Student: How does a small protein grip a surface where positively charged arginines lie beside greasy and aromatic side chains? The target is a TIGR03667 family PPOX class F420-dependent oxidoreductase from Streptosporangiales, or possibly one domain of it, and the binder has 92 residues.

Target sequence: MTIHAPSPRLLPDPGTEFGARVRRRLAEERVVWLTAVADDGTPQPNPVWFVWDGDAFLIYTSPDSRRMRHLLRRPRVSLHFNGDEVGHDIVVFGGVAEQVPEPRPAVEVPEYHAKYREAIDRVFGGPGEFTRTHPVALRIRPTSLRGR

Starting binder: GLVDLDLSGFTEDEQKQISLAIRIVYQATEARAVRLTDEQIREAVKEDLQAAFIANEIDSGTPSPEEQRFLDDAAEKLARKVLEAKAEAEAQ

Backbone model:
């Protein structure tokens, strides 16, 4: 099933196998690969934490990250999930990144809290440290979806 | 420090982030170690250190084949510290 680019209907019909799988992966996957383009044109894929808010990817990061520098200049990105070991289960988004003005702390976003609270506790010692080190929010609205 | 690691390949900010993550992951794993097998402790430490690198966007700025070996070495040394603490607590 080929996926169209229009924003209100980007995700395929949930009644199809691909549409259901895409929605499950958006809800359940803990890591997505975000590819940004560096100043010299090099694509740079990196794994990131994310949540899907119904319309877009929401990612929290540091203001000093190399990723921020690239995205502020070249906001068109790709996002993909891992496939299986033989290259099946392909889900690839194209999208446009924007910095969220005056974002809520990550742990006050219900989807982010539900997905990452335990990891934040174990890895950062709690939401205070995570908020301090990840005050920037990026919202990436998909413009295309491709896969099988 | 808590474990002996060569951090010279990381930026000063990354070294601070790695050192903090190691301490926090140690404390969290040690606190629940009584409920975990040795293998579960090794898996938990490795998983949480990997999560720390992802969440903090840690890399050396120039990819090297050594980064995964560094993470594996750090996880093994840290897990060993948790296991030593668990064994000492049980001997008491």
């Amino acid at each position: 099933m080929t996926i169209h680019a229009p924003s209100p209907r980007l995700l395929p019909d949930p009644g199809t196998e691909f549409g259901a799988r895409v929605r499950r992966r958006l809800a359940e996957e803990r890591v997505v690969w975000l590819t940004a383009v560096a100043d010299d044109g090099t694509p740079q894929p990196n794994p990131v934490w994310f949540v899907w808010d119904g319309d877009a990817f929401l990612i929290y990061t540091s203001p000093d990250s190399r990723r921020m520098r690239h995205l502020l200049r070249r906001p068109r990105v790709s996002l993909h999930f891992n496939g299986d070991e033989v290259g099946h289960d392909i889900v690839v988004f194209g999208g446009v990144a924007e910095q969220v003005p005056e974002p809520r702390p990550a742990v006050e976003v219900p989807e982010y809290h539900a997905k990452y609270r335990e990891a934040i506790d174990r890895v950062f010692g709690g939401p205070g440290e995570f908020t301090r080190t990840h005050p920037v929010a990026l919202r990436i609205r998909p413009t295309s979806l491709r896969g099988r | 420090g808590l474990v002996d690691l060569d951090l010279s390949g990381f930026t000063e900010d990354e070294q601070k982030q790695i050192s903090l993550a190691i301490r926090i992951v140690y404390q969290a794993t040690e606190a629940r170690a009584v409920r975990l097998t040795d293998e579960q402790i090794r898996e938990a430490v490795k998983e949480d250190l990997q999560a720390a690198f992802i969440a903090n966007e840690i890399d050396s700025g120039t990819p090297s084949p050594e980064e995964q070996r560094f993470l594996d070495d750090a996880a093994e040394k840290l897990a060993r510290k948790v296991l030593e603490a668990k064994a000492e607590a049980e001997a008491q």

Tutor: It has to cover nonpolar surface without stranding charges away from water or a partner. At the start, the binder's first helix lies against the target's Arg122, Val123 and Phe124, its second also reaches the target's Trp49, and an acidic loop meets the target's Arg66 and Arg67. All structures and outcomes here are computed predictions, with no binding measured.

Student: What happens with leucine in place of Ala51, in the binder's second helix?

Tutor: The design is predicted to bind more tightly and becomes the current lead. Alanine only grazes the target's Trp49 and Val123, whereas leucine rests against Trp49 and makes a backbone hydrogen bond to it. Binder Ile54 also gains Trp49, Val25 reaches the target's Val123, and Glu47 forms a salt bridge with the target's Arg30. The larger nonpolar side chain probably seats the helix better.

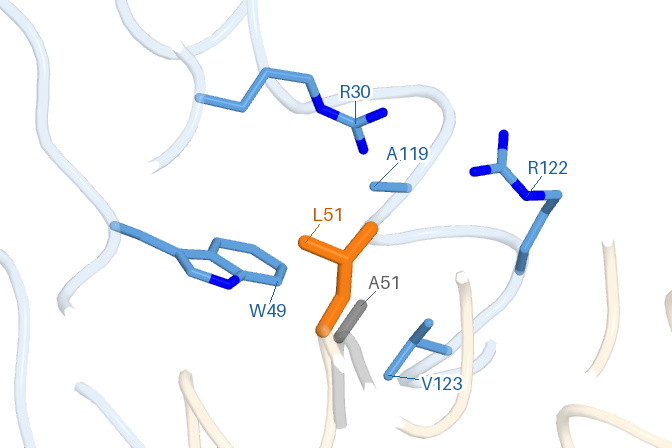
Leucine in place of Ala51 near the target's Trp49 and Val123, with the old side chain gray, the new one orange and target residues blue. These views use one predicted model apiece and draw its polar contacts as dashes; the description keeps to bonds found in a majority of the models.

Student: And tyrosine in place of Asn56, further along that helix?

Tutor: Predicted affinity falls sharply. Either residue lies against the target's Phe124, but in the nearby loop binder Glu57 stops packing against the target's Ser65, and Asp59 loses a salt bridge with the target's Arg67. These losses don't clearly explain so large a drop.

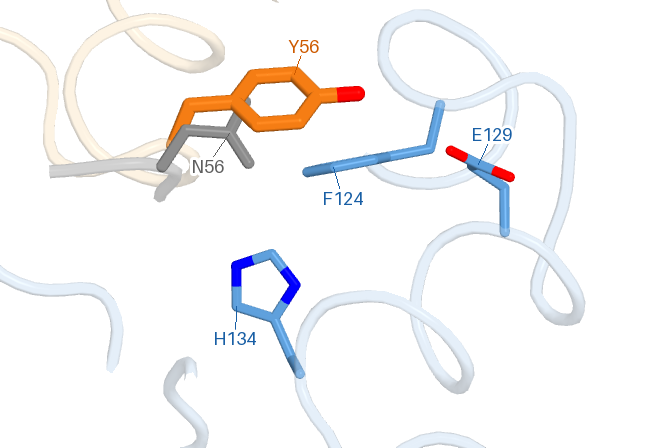
Tyrosine in place of Asn56, with the target's Phe124, Glu129 and His134.

Student: What about leucine in place of Glu14 and methionine in place of Ala28, both in the first helix, with aspartate in place of Asn56?

Tutor: That ranks far worse, and the binder can't be placed reliably. In the current lead, Glu14 pairs with the target's Arg66, Ala28 touches its Arg122, and Asn56 its Phe124. Losing a charge pair, adding bulk or putting an acid beside a ring could each contribute.

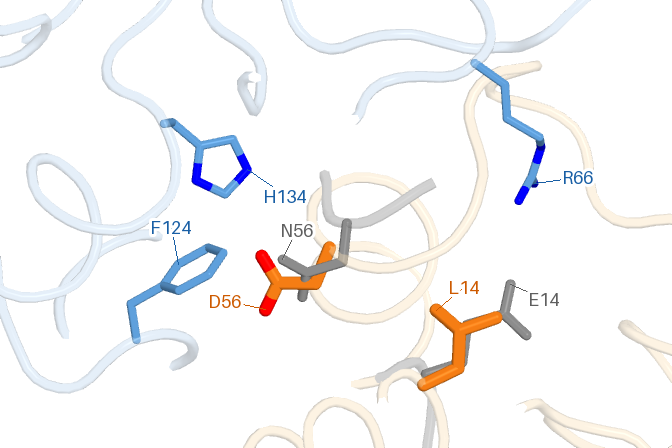
Aspartate in place of Asn56 and leucine in place of Glu14, laid onto the earlier pose, with the target's Arg66, Phe124 and His134.

Student: Suppose the binder's loop has leucine in place of Glu57?

Tutor: It is predicted to bind more weakly. Glutamate hydrogen-bonds to the target's Thr61 and Ser65 and lies along its Arg67. Leucine cannot make those side-chain bonds and keeps no lasting contact. The binder also sits differently, suggesting that glutamate helps fix its position.

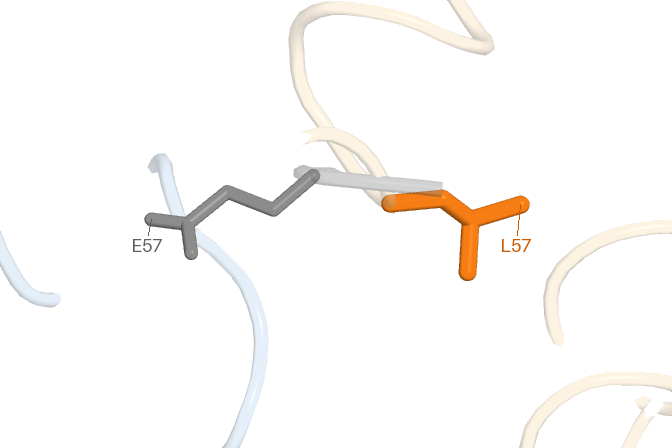
Leucine in place of Glu57, with the old binder laid onto the new pose and no target residue close enough to draw.

Student: How does tryptophan in place of Glu47, in the second helix, fare?

Tutor: Much worse in the ranking, with no dependable pose. A bulky neutral ring cannot reproduce glutamate's salt bridge to the target's Arg30, which may be the reason.

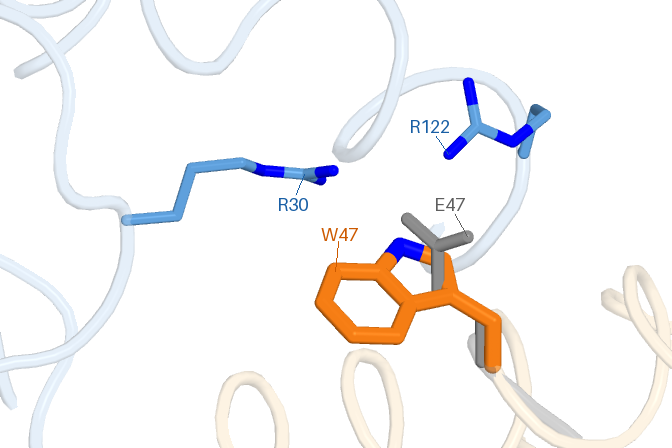
Tryptophan in place of Glu47, laid onto the earlier pose, with the target's Arg30 and Arg122.

Student: And asparagine in place of Glu47?

Tutor: Again predicted affinity falls steeply. The shorter, neutral side chain finds no steady partner, and binder Leu51 and Ile54 lose their hold on the target's Trp49. Polarity alone seems insufficient: glutamate's charge and reach to the target's Arg30 may steady this stretch of helix.

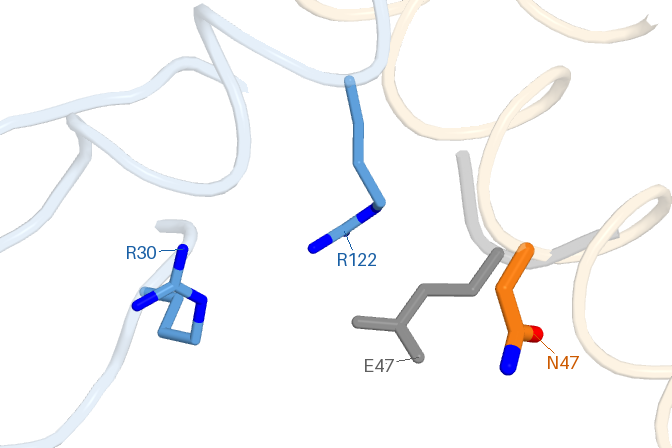
Asparagine in place of Glu47, with the target's Arg30 and Arg122.

Student: What if the binder has leucine in place of Ile24, serine in place of Asp48 and isoleucine in place of Ala55?

Tutor: It is predicted to bind far more weakly, and its placement is uncertain. In the current lead, Ile24 in the first helix covers the target's Val123 and Phe124. In the second, Asp48 pairs with the target's Arg122, while Ala55 nestles against its Trp49 and Phe124. Lost charge or crowding is plausible, but no one change can be blamed.

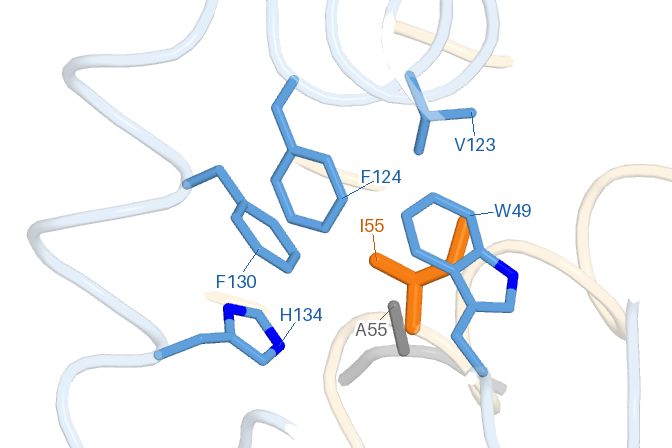
Isoleucine in place of Ala55, with the target's Trp49, Phe124 and His134.

Student: What does phenylalanine in place of the binder's Leu51 do?

Tutor: The design ranks far worse, and no convincing pose emerges. Leucine fits against the target's Trp49, where a broad, rigid ring may lack room. The gain over alanine apparently doesn't extend to every larger side chain.

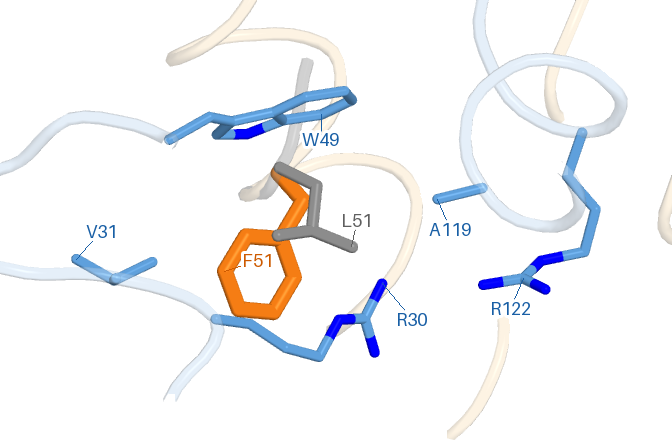
Phenylalanine in place of Leu51, laid onto the earlier pose, with the target's Arg30, Val31 and Trp49.

Student: And valine in place of Ile54, in the second helix?

Tutor: Predicted affinity is about unchanged, so the current lead keeps isoleucine. Valine, one carbon smaller, still touches the target's Pro47, Val48 and Trp49 but misses its Val31. Binder Asp59 also loses its bridge to the target's Arg67. Either branched side chain seems adequate for this nonpolar patch.

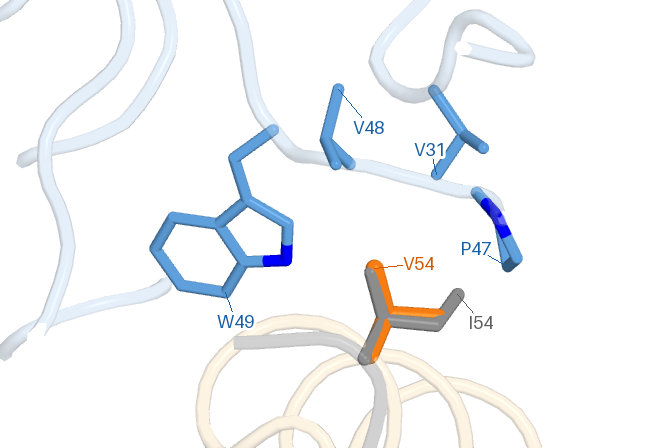
Valine in place of Ile54, with the target's Val31, Pro47, Val48 and Trp49.

Student: How about histidine in place of the binder's Asn56?

Tutor: That is predicted to bind much more weakly. Asparagine rests on the target's Phe124, while histidine leaves the binder without a trustworthy pose. The contacts don't reveal why.

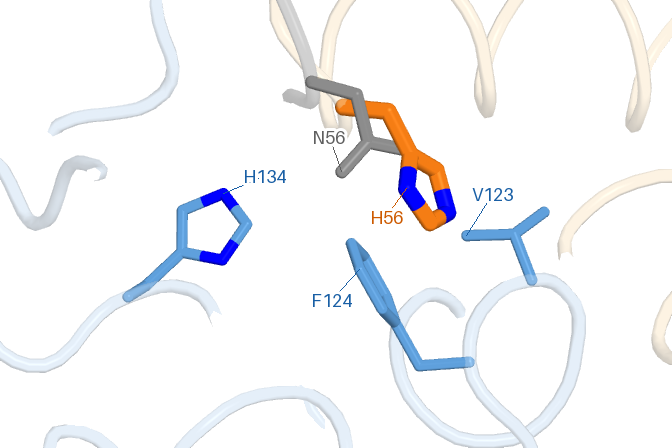
Histidine in place of Asn56, with the target's Val123, Phe124 and His134.

Student: And aspartate in place of Asn56, by itself?

Tutor: It too ranks far worse and can't be positioned with confidence. Aspartate is nearly asparagine's shape, so the likely cost is a negative charge against the target's Phe124. This change alone could account for the earlier triple change that included it.

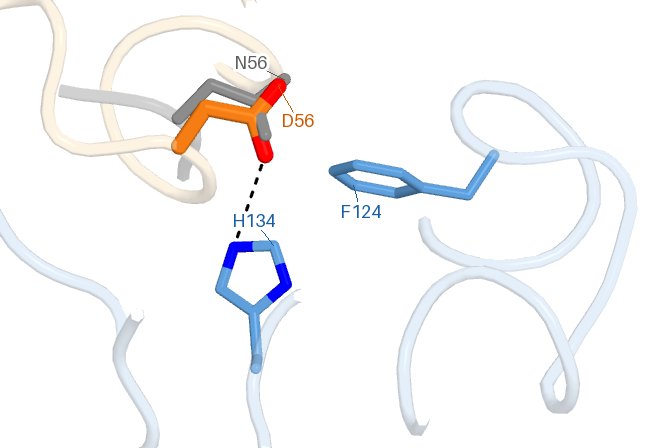
Aspartate in place of Asn56, with the target's Phe124 and His134.

Student: What comes of asparagine in place of Ile24, in the first helix?

Tutor: Predicted affinity rises, and this becomes the current lead, retaining Leu51. Isoleucine lies against the target's Val123 and Phe124. Asparagine gives up Phe124 but stays on Val123 and hydrogen-bonds to its backbone. Binder Val25 adds a backbone-to-backbone hydrogen bond with the target's Arg122, although Asp59 loses the target's Arg67. A patch with greasy side chains can still offer polar backbone atoms, and satisfying them seems to pay here.

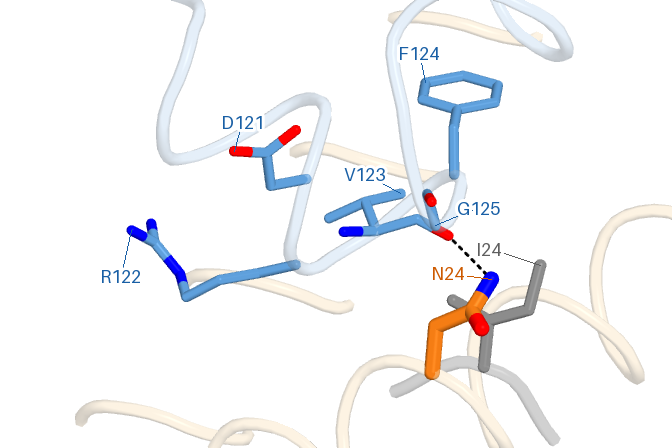
Asparagine in place of Ile24, with the target's Arg122, Val123 and Phe124.

Student: What about methionine in place of Glu47, arginine in place of Leu51 and glutamine in place of Glu57?

Tutor: The ranking is far worse, with no reliable arrangement of the complex. The binder gives up the acids that pair with the target's Arg30 and Arg67, and trades the leucine on the target's Trp49 for a positive charge. All could hurt at an arginine-rich site, but their effects can't be separated.

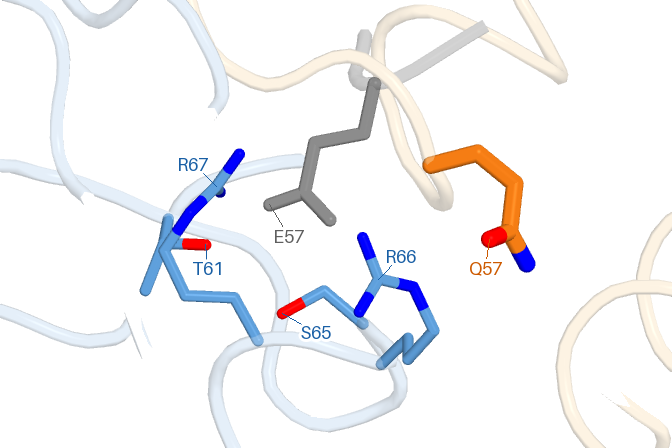
Glutamine in place of Glu57, with the target's Thr61, Ser65, Arg66 and Arg67.

Student: And tyrosine in place of Glu47, serine in place of Leu51 and asparagine in place of Ala55?

Tutor: Predicted affinity falls a long way, although contacts persist. Binder Tyr47 hydrogen-bonds to the target's Arg30 instead of forming a salt bridge, Ser51 touches the target's Trp49 without the backbone bond, and Asn55 keeps alanine's partners. New hydrogen bonds reach the target's Arg66 and Arg67, but binder Leu20 and Val25 lose their contacts with the target's Glu129, Arg122 and Val123. The new bonds apparently don't make up for the losses.

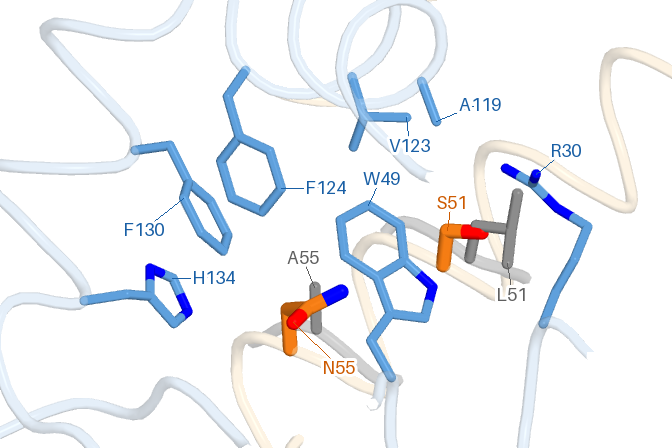
Asparagine in place of Ala55 and serine in place of Leu51, with the target's Trp49, Phe124 and His134.

Student: What does leucine in place of Glu57 do in the current lead?

Tutor: This design is predicted to bind far more weakly, with no settled pose. Here glutamate forms a salt bridge with the target's Arg67 as well as hydrogen bonds to its Thr61 and Ser65. Leucine's poor showing in both backgrounds suggests this pocket needs a polar partner.

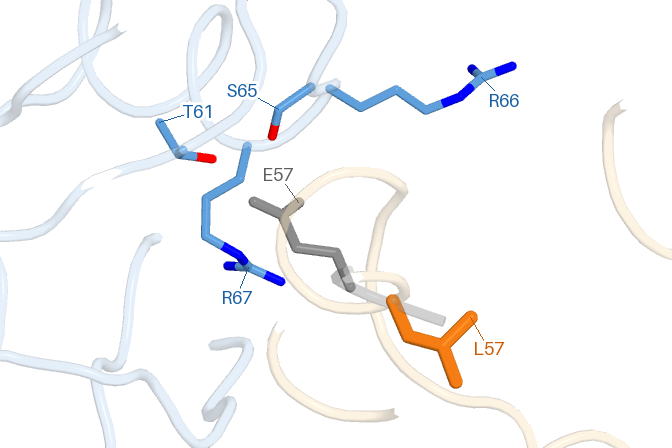
Leucine in place of Glu57, with the target's Thr61, Ser65, Arg66 and Arg67.

Student: Suppose the binder has tyrosine in place of Leu7, lysine in place of Asp13 and tyrosine in place of Asn56?

Tutor: It ranks better, and all three changes pass into the current lead. Lys13, in the first helix, forms a salt bridge with the target's Asp64, where aspartate had no steady contact. Loop position 7 has no lasting partner with either residue. Tyr56 lies on the target's Phe124, as asparagine does, and binder Glu47 now also packs against the target's Arg30. The new charge pair is a plausible contributor, but it isn't isolated. Since Tyr56 ranks far worse in the earlier background, its effect seems to depend on the rest of the binder.

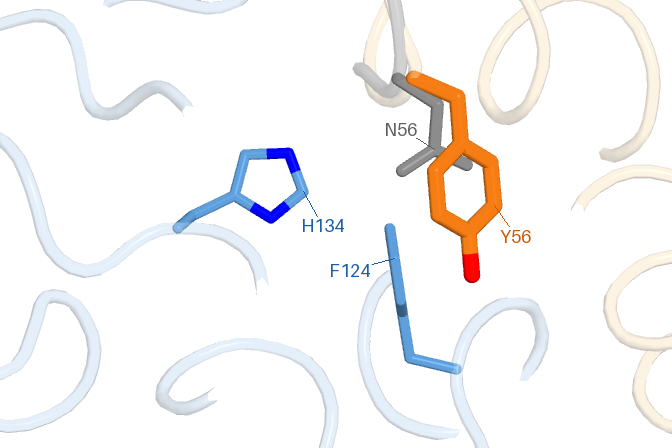
Tyrosine in place of Asn56, with the target's Phe124 and His134.

Student: And glutamate in place of Arg32, in the first helix?

Tutor: The design ranks about level, so arginine stays. A like charge near the target's Arg122 turns into a salt bridge with it, which sounds favorable. The contacts don't explain the lack of gain, though water may screen both interactions.

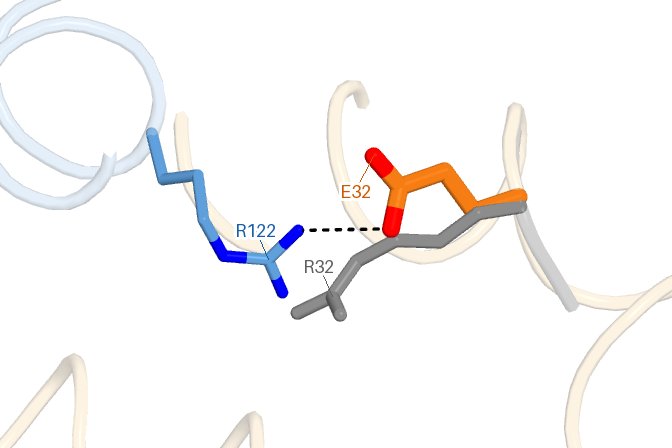
Glutamate in place of Arg32, with the target's Arg122.

Student: What about phenylalanine in place of Arg32, valine in place of Ile54 and tryptophan in place of Tyr56?

Tutor: Predicted affinity falls greatly, and the binder adopts another pose. Phe32 meets the target's Thr42 instead of lying near its Arg122. Val54 leaves the target's Trp49 patch for Phe124, while Trp56 leaves Phe124 for the target's Val31 and Asn82. Valine alone makes little difference earlier, so the new rings are likelier causes, though neither is tested separately.

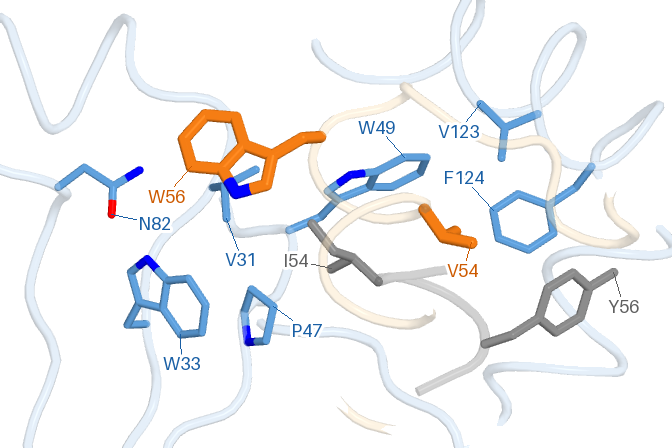
Valine in place of Ile54 and tryptophan in place of Tyr56, with the target's Val31, Trp49, Asn82 and Phe124.

Student: Which design is best overall, and what does this target want?

Tutor: The one carrying Tyr7, Lys13, Asn24, Leu51 and Tyr56. It ranks far better than the start, and its interface is predicted with confidence.

Its sequence: GLVDLDYSGFTEKEQKQISLAIRNVYQATEARAVRLTDEQIREAVKEDLQLAFIAYEIDSGTPSPEEQRFLDDAAEKLARKVLEAKAEAEAQ

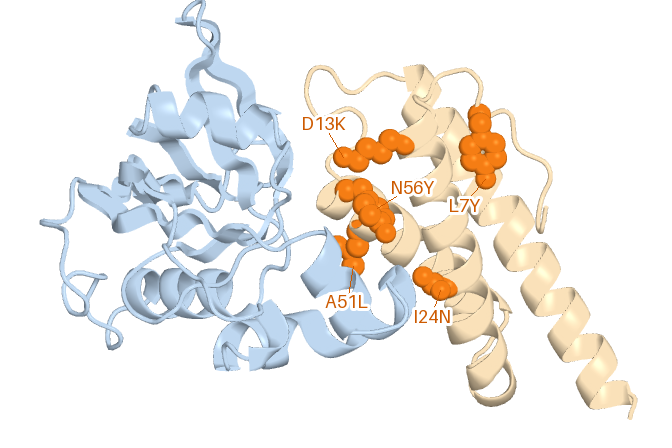
The whole final complex, with the target pale blue, the binder pale orange and side chains that differ from the start as orange spheres.

Tutor: The predictions favor a closely fitted nonpolar center on the binder's second helix: leucine at 51 against the target's Trp49, and isoleucine or valine at 54 on its Pro47, Val48 and Trp49. Ala55 sits against the target's Trp49 and Phe124, though it is never changed alone. On the first helix, they favor asparagine at 24, bonding to the backbone of the target's Val123.

Around that center, they favor glutamate at 47 for the target's Arg30 and at 57 for its Thr61, Ser65 and Arg67. Binder Asp48 and Lys13 pair with the target's Arg122 and Asp64, but their individual worth is untested, while reversing the charge at binder position 32 makes little difference.

They argue against removing either of those glutamates, putting phenylalanine at 51, or placing histidine or aspartate at 56. That position, beside the target's Phe124, takes asparagine or, in the right setting, tyrosine.